Design review of a nanobody against a TetR family transcriptional regulator

Target, a TetR family transcriptional regulator: MPRRIDTEERTEQIASAALRVLERVGLAGLSVRGVAAEAGIAAASLRRAFPTQHALRVYCLELIEERVTARISALDLTGRALVDELLAQLLPLDAERRTELLAQVQLGILSVTDAALRPAAIDLSAAVDRACRSAIEILVHTGELSEDRDPEYEARRLRALLDGVAMHGLWGGNPQGATPAPDILSRHLDELARPEA

Starting nanobody: QVQLVESGGGLVQAGGSLRLSCAASGYISSVNALGWFRQAPGKEREGVAAMLILANLTLYADSVKGRFTISRDKGKNTVYLQMDSLKPEDTATYYCAAGDYLTLEDDYYQWGQGTQVTVSS

Co-folded model of the target and the binder:
Amino acid sequence: MPRRIDTEERTEQIASAALRVLERVGLAGLSVRGVAAEAGIAAASLRRAFPTQHALRVYCLELIEERVTARISALDLTGRALVDELLAQLLPLDAERRTELLAQVQLGILSVTDAALRPAAIDLSAAVDRACRSAIEILVHTGELSEDRDPEYEARRLRALLDGVAMHGLWGGNPQGATPAPDILSRHLDELARPEA
Amino acid sequence: QVQLVESGGGLVQAGGSLRLSCAASGYISSVNALGWFRQAPGKEREGVAAMLILANLTLYADSVKGRFTISRDKGKNTVYLQMDSLKPEDTATYYCAAGDYLTLEDDYYQWGQGTQVTVSS
Repeated sequence: MPRRIDTEERTEQIASAALRVLERVGLAGLSVRGVAAEAGIAAASLRRAFPTQHALRVYCLELIEERVTARISALDLTGRALVDELLAQLLPLDAERRTELLAQVQLGILSVTDAALRPAAIDLSAAVDRACRSAIEILVHTGELSEDRDPEYEARRLRALLDGVAMHGLWGGNPQGATPAPDILSRHLDELARPEA
Repeated sequence: QVQLVESGGGLVQAGGSLRLSCAASGYISSVNALGWFRQAPGKEREGVAAMLILANLTLYADSVKGRFTISRDKGKNTVYLQMDSLKPEDTATYYCAAGDYLTLEDDYYQWGQGTQVTVSS
């Protein structure tokens, strides 16, 4: 029988290298040659798994989603504190989160003229929507969303506000470790506990 | 398109334990909540336990609180139901379900085939 190839070890090696390159040069700077060099493998070998630079970019976006999900899932918090920190994971409050947001913005721009990127852009947007729905669900179950508010609408509104705050932080913000959620989000979440005006 | 496959059901004595598993495959990132439901002969299907995929928020039916624990293994995309101190009234077919909202109501859009749990007295 032919010898089995250890694809799990090789996949982890490529994933680690891709994330390091992504953190250094962003989505726009990501290339098969650059990742292969970082991983210590021949570019020809990487090209068999990722025939195009596009395929590598999509793969890296999936890794970002996995990283963000892992950070949120690891939070040992409840109630409003959990909501605050969950949303903070999606803001450019340190170098890692700034890199992730920049990659998301670059994907959005590239997907306008590259139809092959559209599915990845939709999937990443759906993941951010899910995070906002989770935040609202937590508030519902802790009694911190007023009963006259529509959870589905409030999740969509929270997403729009989060996007705006994130963009403001990206363009004019400075990465600050341990910075709490911006005042706009905090006040918005406080208001959700009160009836609509 | 998420596919759900349950396992771990069987026959156990009252007071015993079982651990059900639900393996999720396909596009899991489209799912916000996973839940366990059960249906005994002649009864309506009822929610047993549920959890958010993204955060550690869980719900339990009053009849199982303190005895059952829902958990997730993110590395294997597997959700578990640890069932302790089992009673004959826990006898049912157990289903795993995926949906958008954290609820014990039957408001889920993807279902597994079910696994039988029988608790003898």

The site is mostly helical. On the target it comprises E65, T69, I72, S73, L82, L86, R130, A131, R133, S134, E137, I138, H141 and T142, with loop residues L75 and T78, so it mixes nonpolar, polar and charged side chains.

All structures and effects on binding described here come from a prediction model, not from laboratory measurement. Numbering is sequential along each chain rather than by an antibody scheme. Changes are always to the nanobody, and each design is built on and compared with the reference, the best design so far. The first reference is the starting nanobody, which has no reliable placement on the target.

1. L57N in CDR2 and D100L in CDR3 change two residues with no known target partners. The way I see it, the pair is a predicted loss for binding and is dropped. The placement remains uncertain, so no contact explains the result.

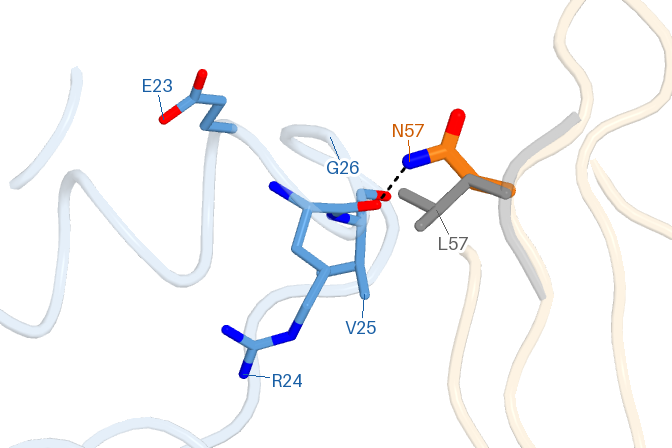
L57N near target E23, R24, V25 and G26, with the old binder overlaid on the new pose; close-ups show the old side chain in gray, the new in orange and target residues in blue. Dashes in these pictures mark polar contacts in a single prediction; the text counts only contacts that most of the models share.

2. Y27G removes a CDR1 ring and L54M puts a more flexible side chain in CDR2; neither old residue has contacts that can be assigned. Think of this as a downgrade to modelled binding, leaving the reference as it is. Glycine may loosen the loop, but without a dependable complex that is conjecture.

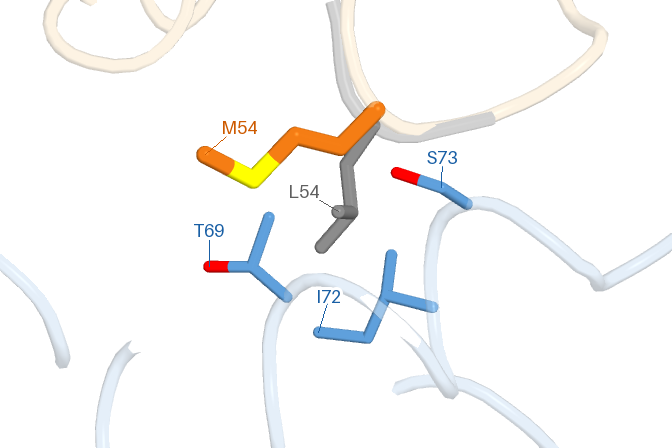
L54M near target T69, I72 and S73, with the old binder overlaid on the new pose.

3. A55Y replaces a small CDR2 residue, its partners unknown, with a large aromatic one. Set against the reference, the variant is predicted to bind worse, and alanine stays. The cost belongs to tyrosine alone, though the pose is too doubtful to show why.

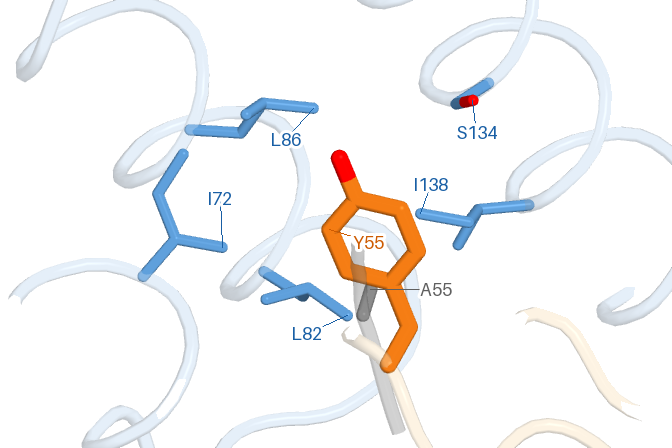
A55Y with target I72, L82, L86, S134 and I138.

4. S30P constrains the CDR1 backbone, and N56T puts a branched side chain in CDR2. Neither old residue has an established contact. I read the pair as a loss for computed binding, and it is set aside. The nanobody still finds no clear position, leaving the cause open.

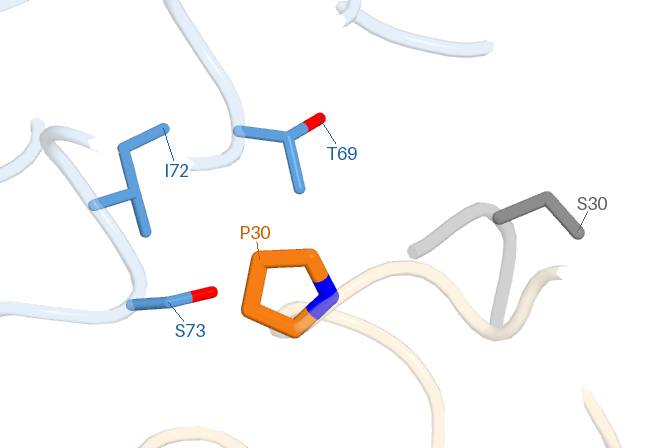
S30P near target T69, I72 and S73, with the old binder overlaid on the new pose.

5. L52D in CDR2 and L102D in CDR3 exchange two leucines with undetermined contacts for acids. Consider this a predicted downgrade, with both leucines retained. No trustworthy pose emerges, although the cost of burying charged groups is one possible reason.

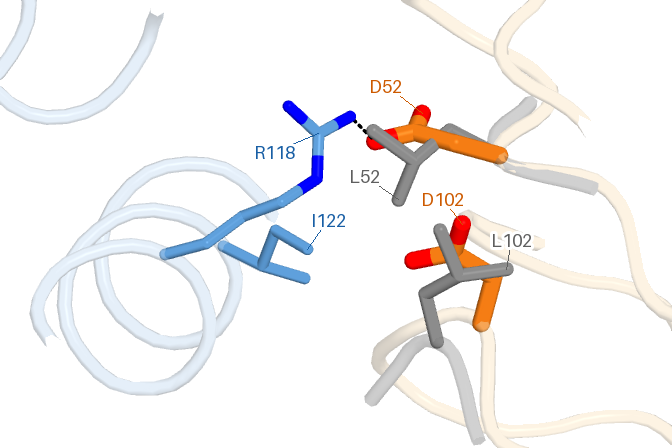
L52D and L102D near target R118 and I122, with the old binder overlaid on the new pose.

6. L52N and L54R replace two CDR2 leucines, again without known partners, with an amide and a positive charge. Compared with the reference, the variant's modelled binding is worse, and it is discarded. Its placement is unresolved, so I can only suggest that the loop needs its nonpolar surface.

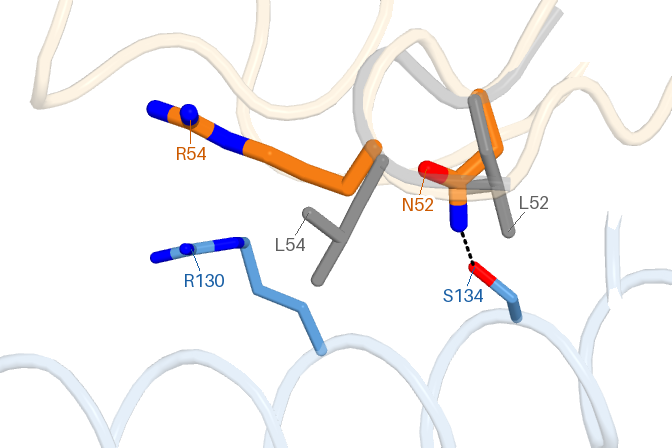
L54R and L52N near target R130 and S134, with the old binder overlaid on the new pose.

7. N32F adds an aromatic ring to CDR1, and I53V trims a CDR2 side chain; neither old residue has defined contacts. As I see it, this is a large predicted gain for binding, and it becomes the reference. The nanobody now has a credible pose, with F32 lying against target R133, S134 and E137, and V53 grazing target S73. The ring plausibly covers the carbon-rich stems of the charged residues on that helix, but the two changes are not tested apart.

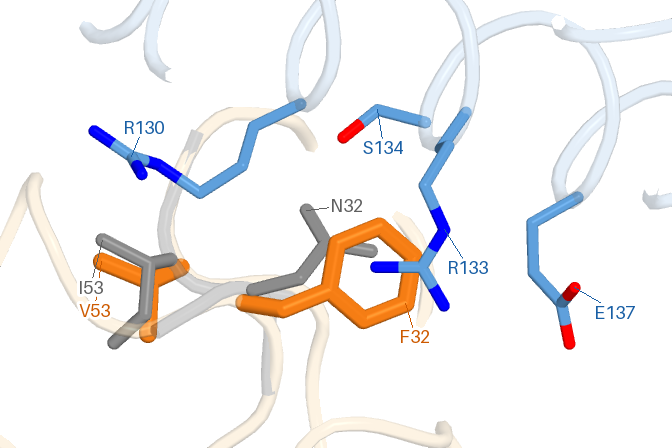
N32F and I53V with target R130, R133, S134 and E137.

8. L54W and L102Y enlarge two leucines. L54 nestles against target T69, I72 and A131, while L102 rests on target E137. Think of the pair as a severe downgrade to predicted binding; neither change is kept. The pose becomes uncertain again. Tryptophan may be too bulky for the space between the helices, though tyrosine could also be responsible.

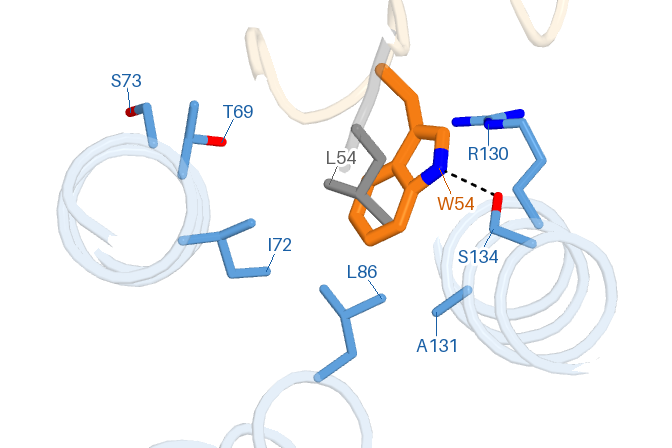
L54W among target T69, I72, S73, L86, R130, A131 and S134.

9. N56F replaces a CDR2 amide that hydrogen-bonds to the backbone of target L77. Against the reference, the variant is predicted to bind far worse, so N56 stays. No reliable placement survives. Phenylalanine cannot make that bond, and its ring may also crowd the target loop.

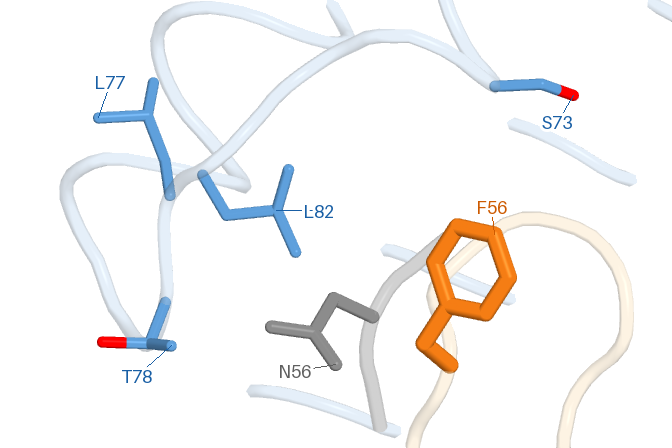
N56F with target S73, L77, T78 and L82.

10. L52R and N56M both alter CDR2, where L52 leans on target S134 and E137 and N56 bonds to the target L77 backbone. To my eye, this is a large loss for modelled binding, and it is dropped. The complex is no longer well defined, even though arginine might have paired with target E137. Poor fit of the longer side chain or removal of the amide could account for that.

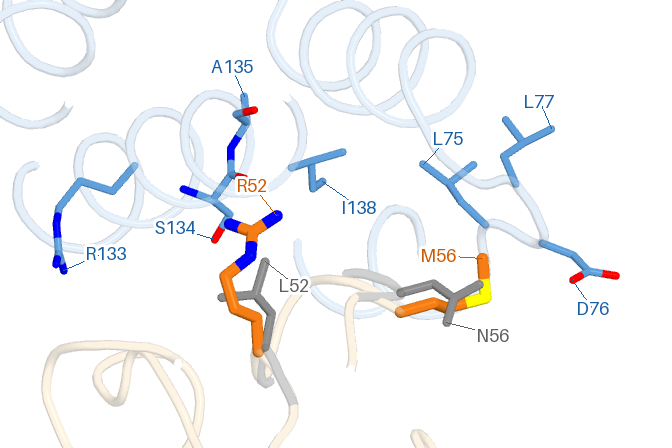
L52R and N56M near target L75, D76, L77, R133, S134 and I138, with the variant overlaid on the earlier design's pose.

11. Y101K replaces a CDR3 tyrosine that only brushes target R133 and E152. Think of it as an upgrade to predicted binding, carried into the new reference. K101 makes no persistent contact with the target, so direct interactions do not explain the gain. A positive charge near acidic target residues may help, as may shedding a little-used ring.

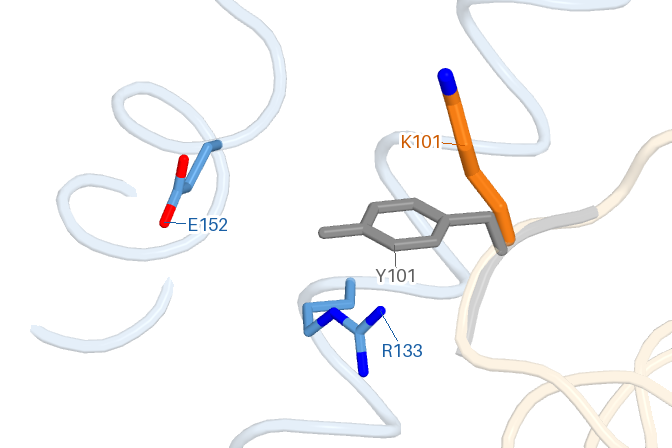
Y101K with target R133 and E152.

12. S30N changes a CDR1 serine that lightly touches target R130. Weighed against the reference, the variant's computed binding is about equivalent, and serine stays. N30 both hydrogen-bonds to target R130 and lies against it. The bond may do little more than replace those each partner would make with water.

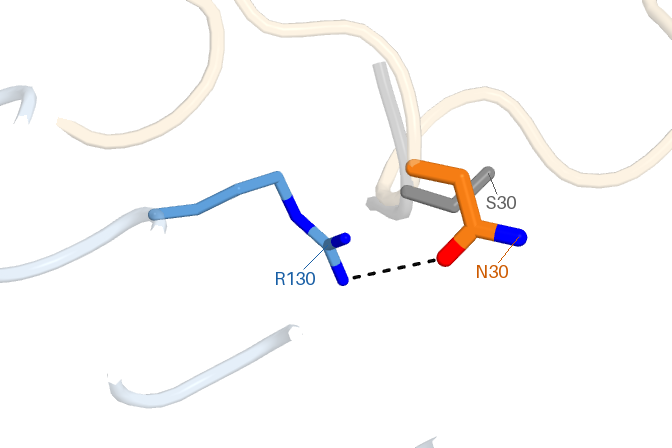
S30N with target R130.

13. N56S shortens the residue bonded to the target L77 backbone, and L102R replaces a leucine resting on target E137 and H141. The way I see it, the pair is a large predicted loss and goes no further. S56 has no lasting contact, while R102 forms a salt bridge with target E137. The S30 backbone gains a bond to target R130 and A55 meets target I138, but F32 leaves target S134 and E137, and L54 loses its backbone bond to target S73. The salt bridge apparently cannot repay the disturbed fit.

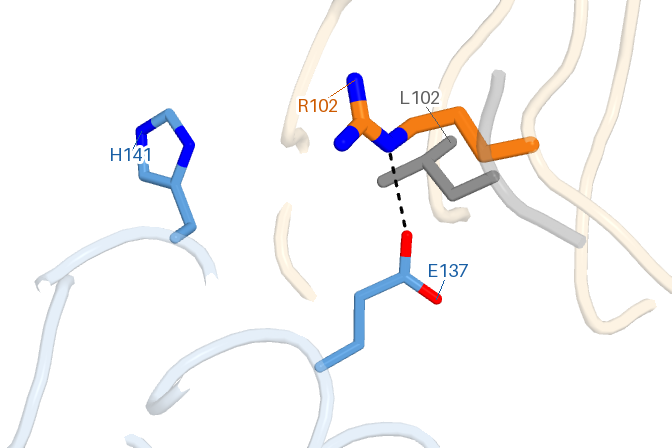
L102R with target E137 and H141.

14. L54I and L102I shift the branch point of two leucines. L54 touches target T69, I72 and A131 and bonds through its backbone to target S73; L102 touches target E137 and H141. Take this as neutral for modelled binding, with the reference unchanged. I54 keeps those contacts and adds target S134, whereas I102 retains only target E137 and L52 loses touch with that residue. Small gains and losses probably cancel.

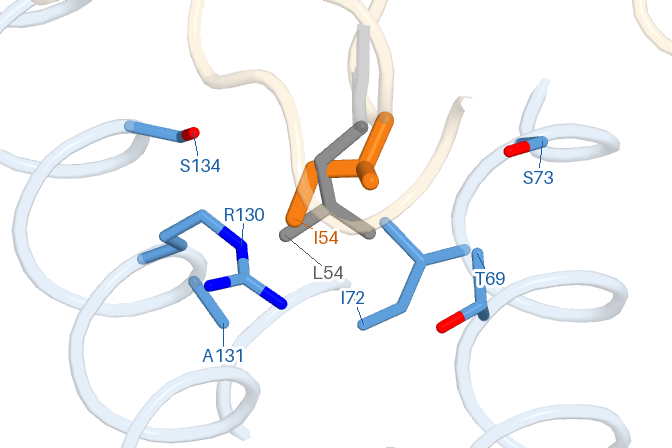
L54I among target T69, I72, S73, R130, A131 and S134.

15. F32Y adds a hydroxyl to the ring on target R133, S134 and E137, and L57N replaces a leucine against target E137, I138 and H141. Beside the reference, the variant is predicted to bind far worse and is rejected. It has no dependable pose. The hydroxyl may be hard to accommodate, or asparagine may cover target I138 poorly. L57N also appears in design 1, but never alone.

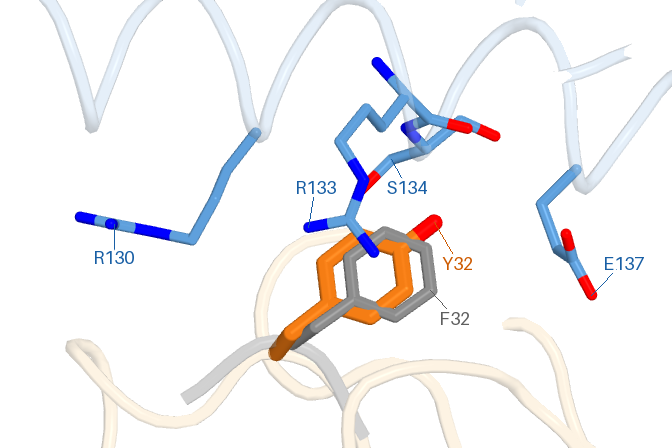
F32Y near target R130, R133, S134 and E137, with the variant overlaid on the earlier design's pose.

16. L57F enlarges the leucine on target E137, I138 and H141, and E105K reverses the charge of a CDR3 residue with no stable target contact. I see this as a predicted gain for binding, and both changes enter the reference. F57 spans target L82, I138, H141 and T142, while K105 remains unengaged. The L102 backbone gains hydrogen bonds to target E137 and H141. In exchange, L52 loses contact with target E137, and the bonds from L54 to target S73 and from N56 to target L77 disappear. Broader nonpolar coverage is a plausible reason, though the charge reversal may contribute from a distance.

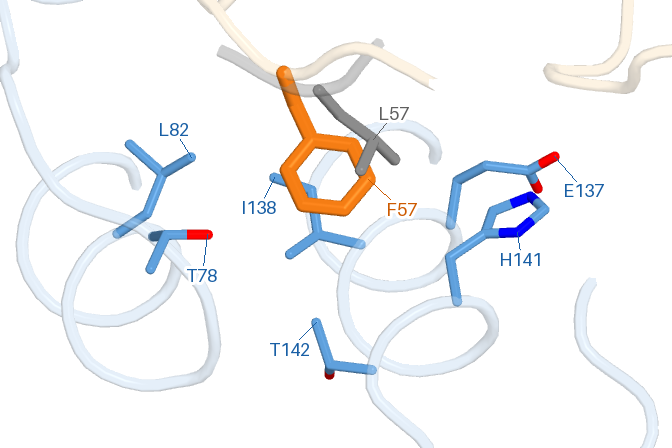
L57F among target T78, L82, E137, I138, H141 and T142.

17. S29L changes a CDR1 residue whose backbone bonds to target R130, and F57D replaces the ring on target L82, I138, H141 and T142. Think of this as a steep downgrade to expected binding; the reference stands. The placement becomes unreliable. A short, charged aspartate probably suits that largely nonpolar patch poorly, but S29L may share the blame.

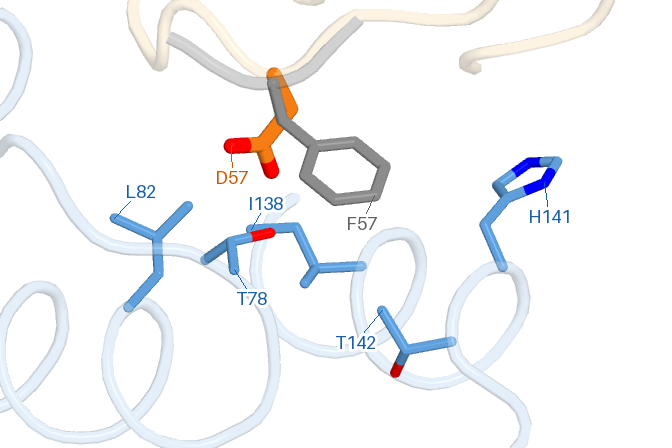
F57D near target T78, L82, I138, H141 and T142, with the variant overlaid on the earlier design's pose.

18. L52I reshapes a leucine against target S134 and I138, and A55V enlarges an alanine that just reaches target I72 and L86. Compared with the reference, the variant's predicted binding is much the same, and it is not adopted. I52 contacts target S134 and E137, and V55 settles against target L86. The added packing may simply offset the contact lost with target I138.

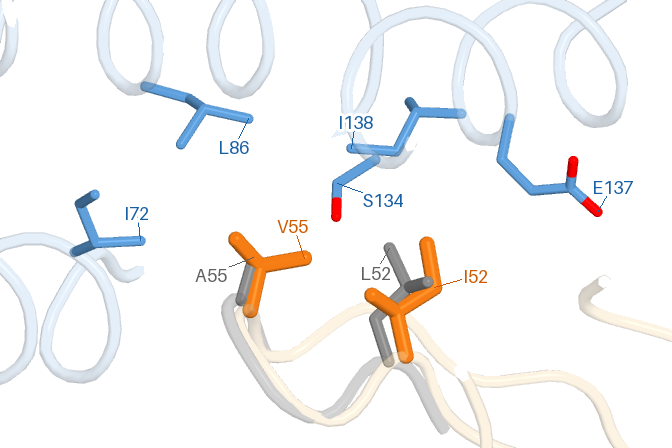
L52I and A55V with target I72, L86, S134, E137 and I138.

The best overall is design 16, which carries N32F, I53V, L57F, Y101K and E105K. It is predicted to bind far better than the starting nanobody, and its interface is modelled with confidence.

Final nanobody: QVQLVESGGGLVQAGGSLRLSCAASGYISSVFALGWFRQAPGKEREGVAAMLVLANFTLYADSVKGRFTISRDKGKNTVYLQMDSLKPEDTATYYCAAGDKLTLKDDYYQWGQGTQVTVSS

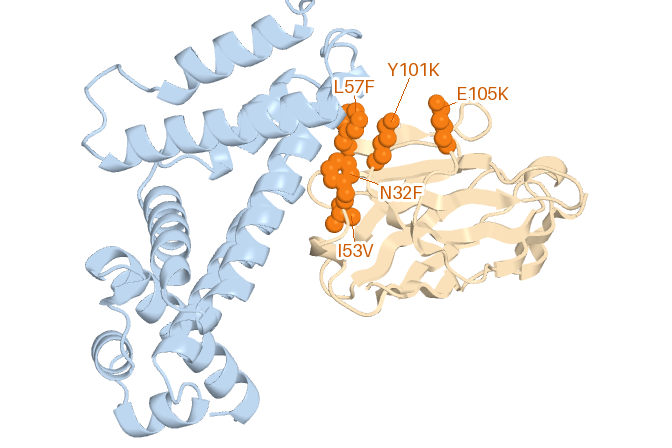
The whole final complex, with the target in pale blue, the nanobody in pale orange and side chains that differ from the start as orange spheres.

The predictions favor hydrophobic side chains laid along the target helices. Phenylalanine suits nanobody position 32, over target R133, S134 and E137, and position 57, over target L82, I138, H141 and T142, although each arrives with a companion change. Medium aliphatic residues suit position 52 against target S134 and I138, position 54 against target I72 and A131, and position 102 against target E137 and H141. Leucine serves at all three, and designs with isoleucine fare about as well. L59 adds further cover on target H141.

The supporting hydrogen bonds come mostly from the nanobody backbone: S29 to target R130, D100 to target R133, and L102 to target E137 and H141. Framework K74 also bonds to target S73. Lysine is favored over tyrosine at position 101 despite having no fixed partner. N56 is worth keeping, since every design replacing it fares worse, even though its bond to target L77 is absent from the final complex.

The predictions disfavor designs with charged or small polar residues at positions 52, 54, 57 and 102, or with added aromatic bulk at 54, 55 and 56, though much of that evidence comes from paired changes. They favor preserving the close nonpolar fit over adding a side-chain hydrogen bond or salt bridge.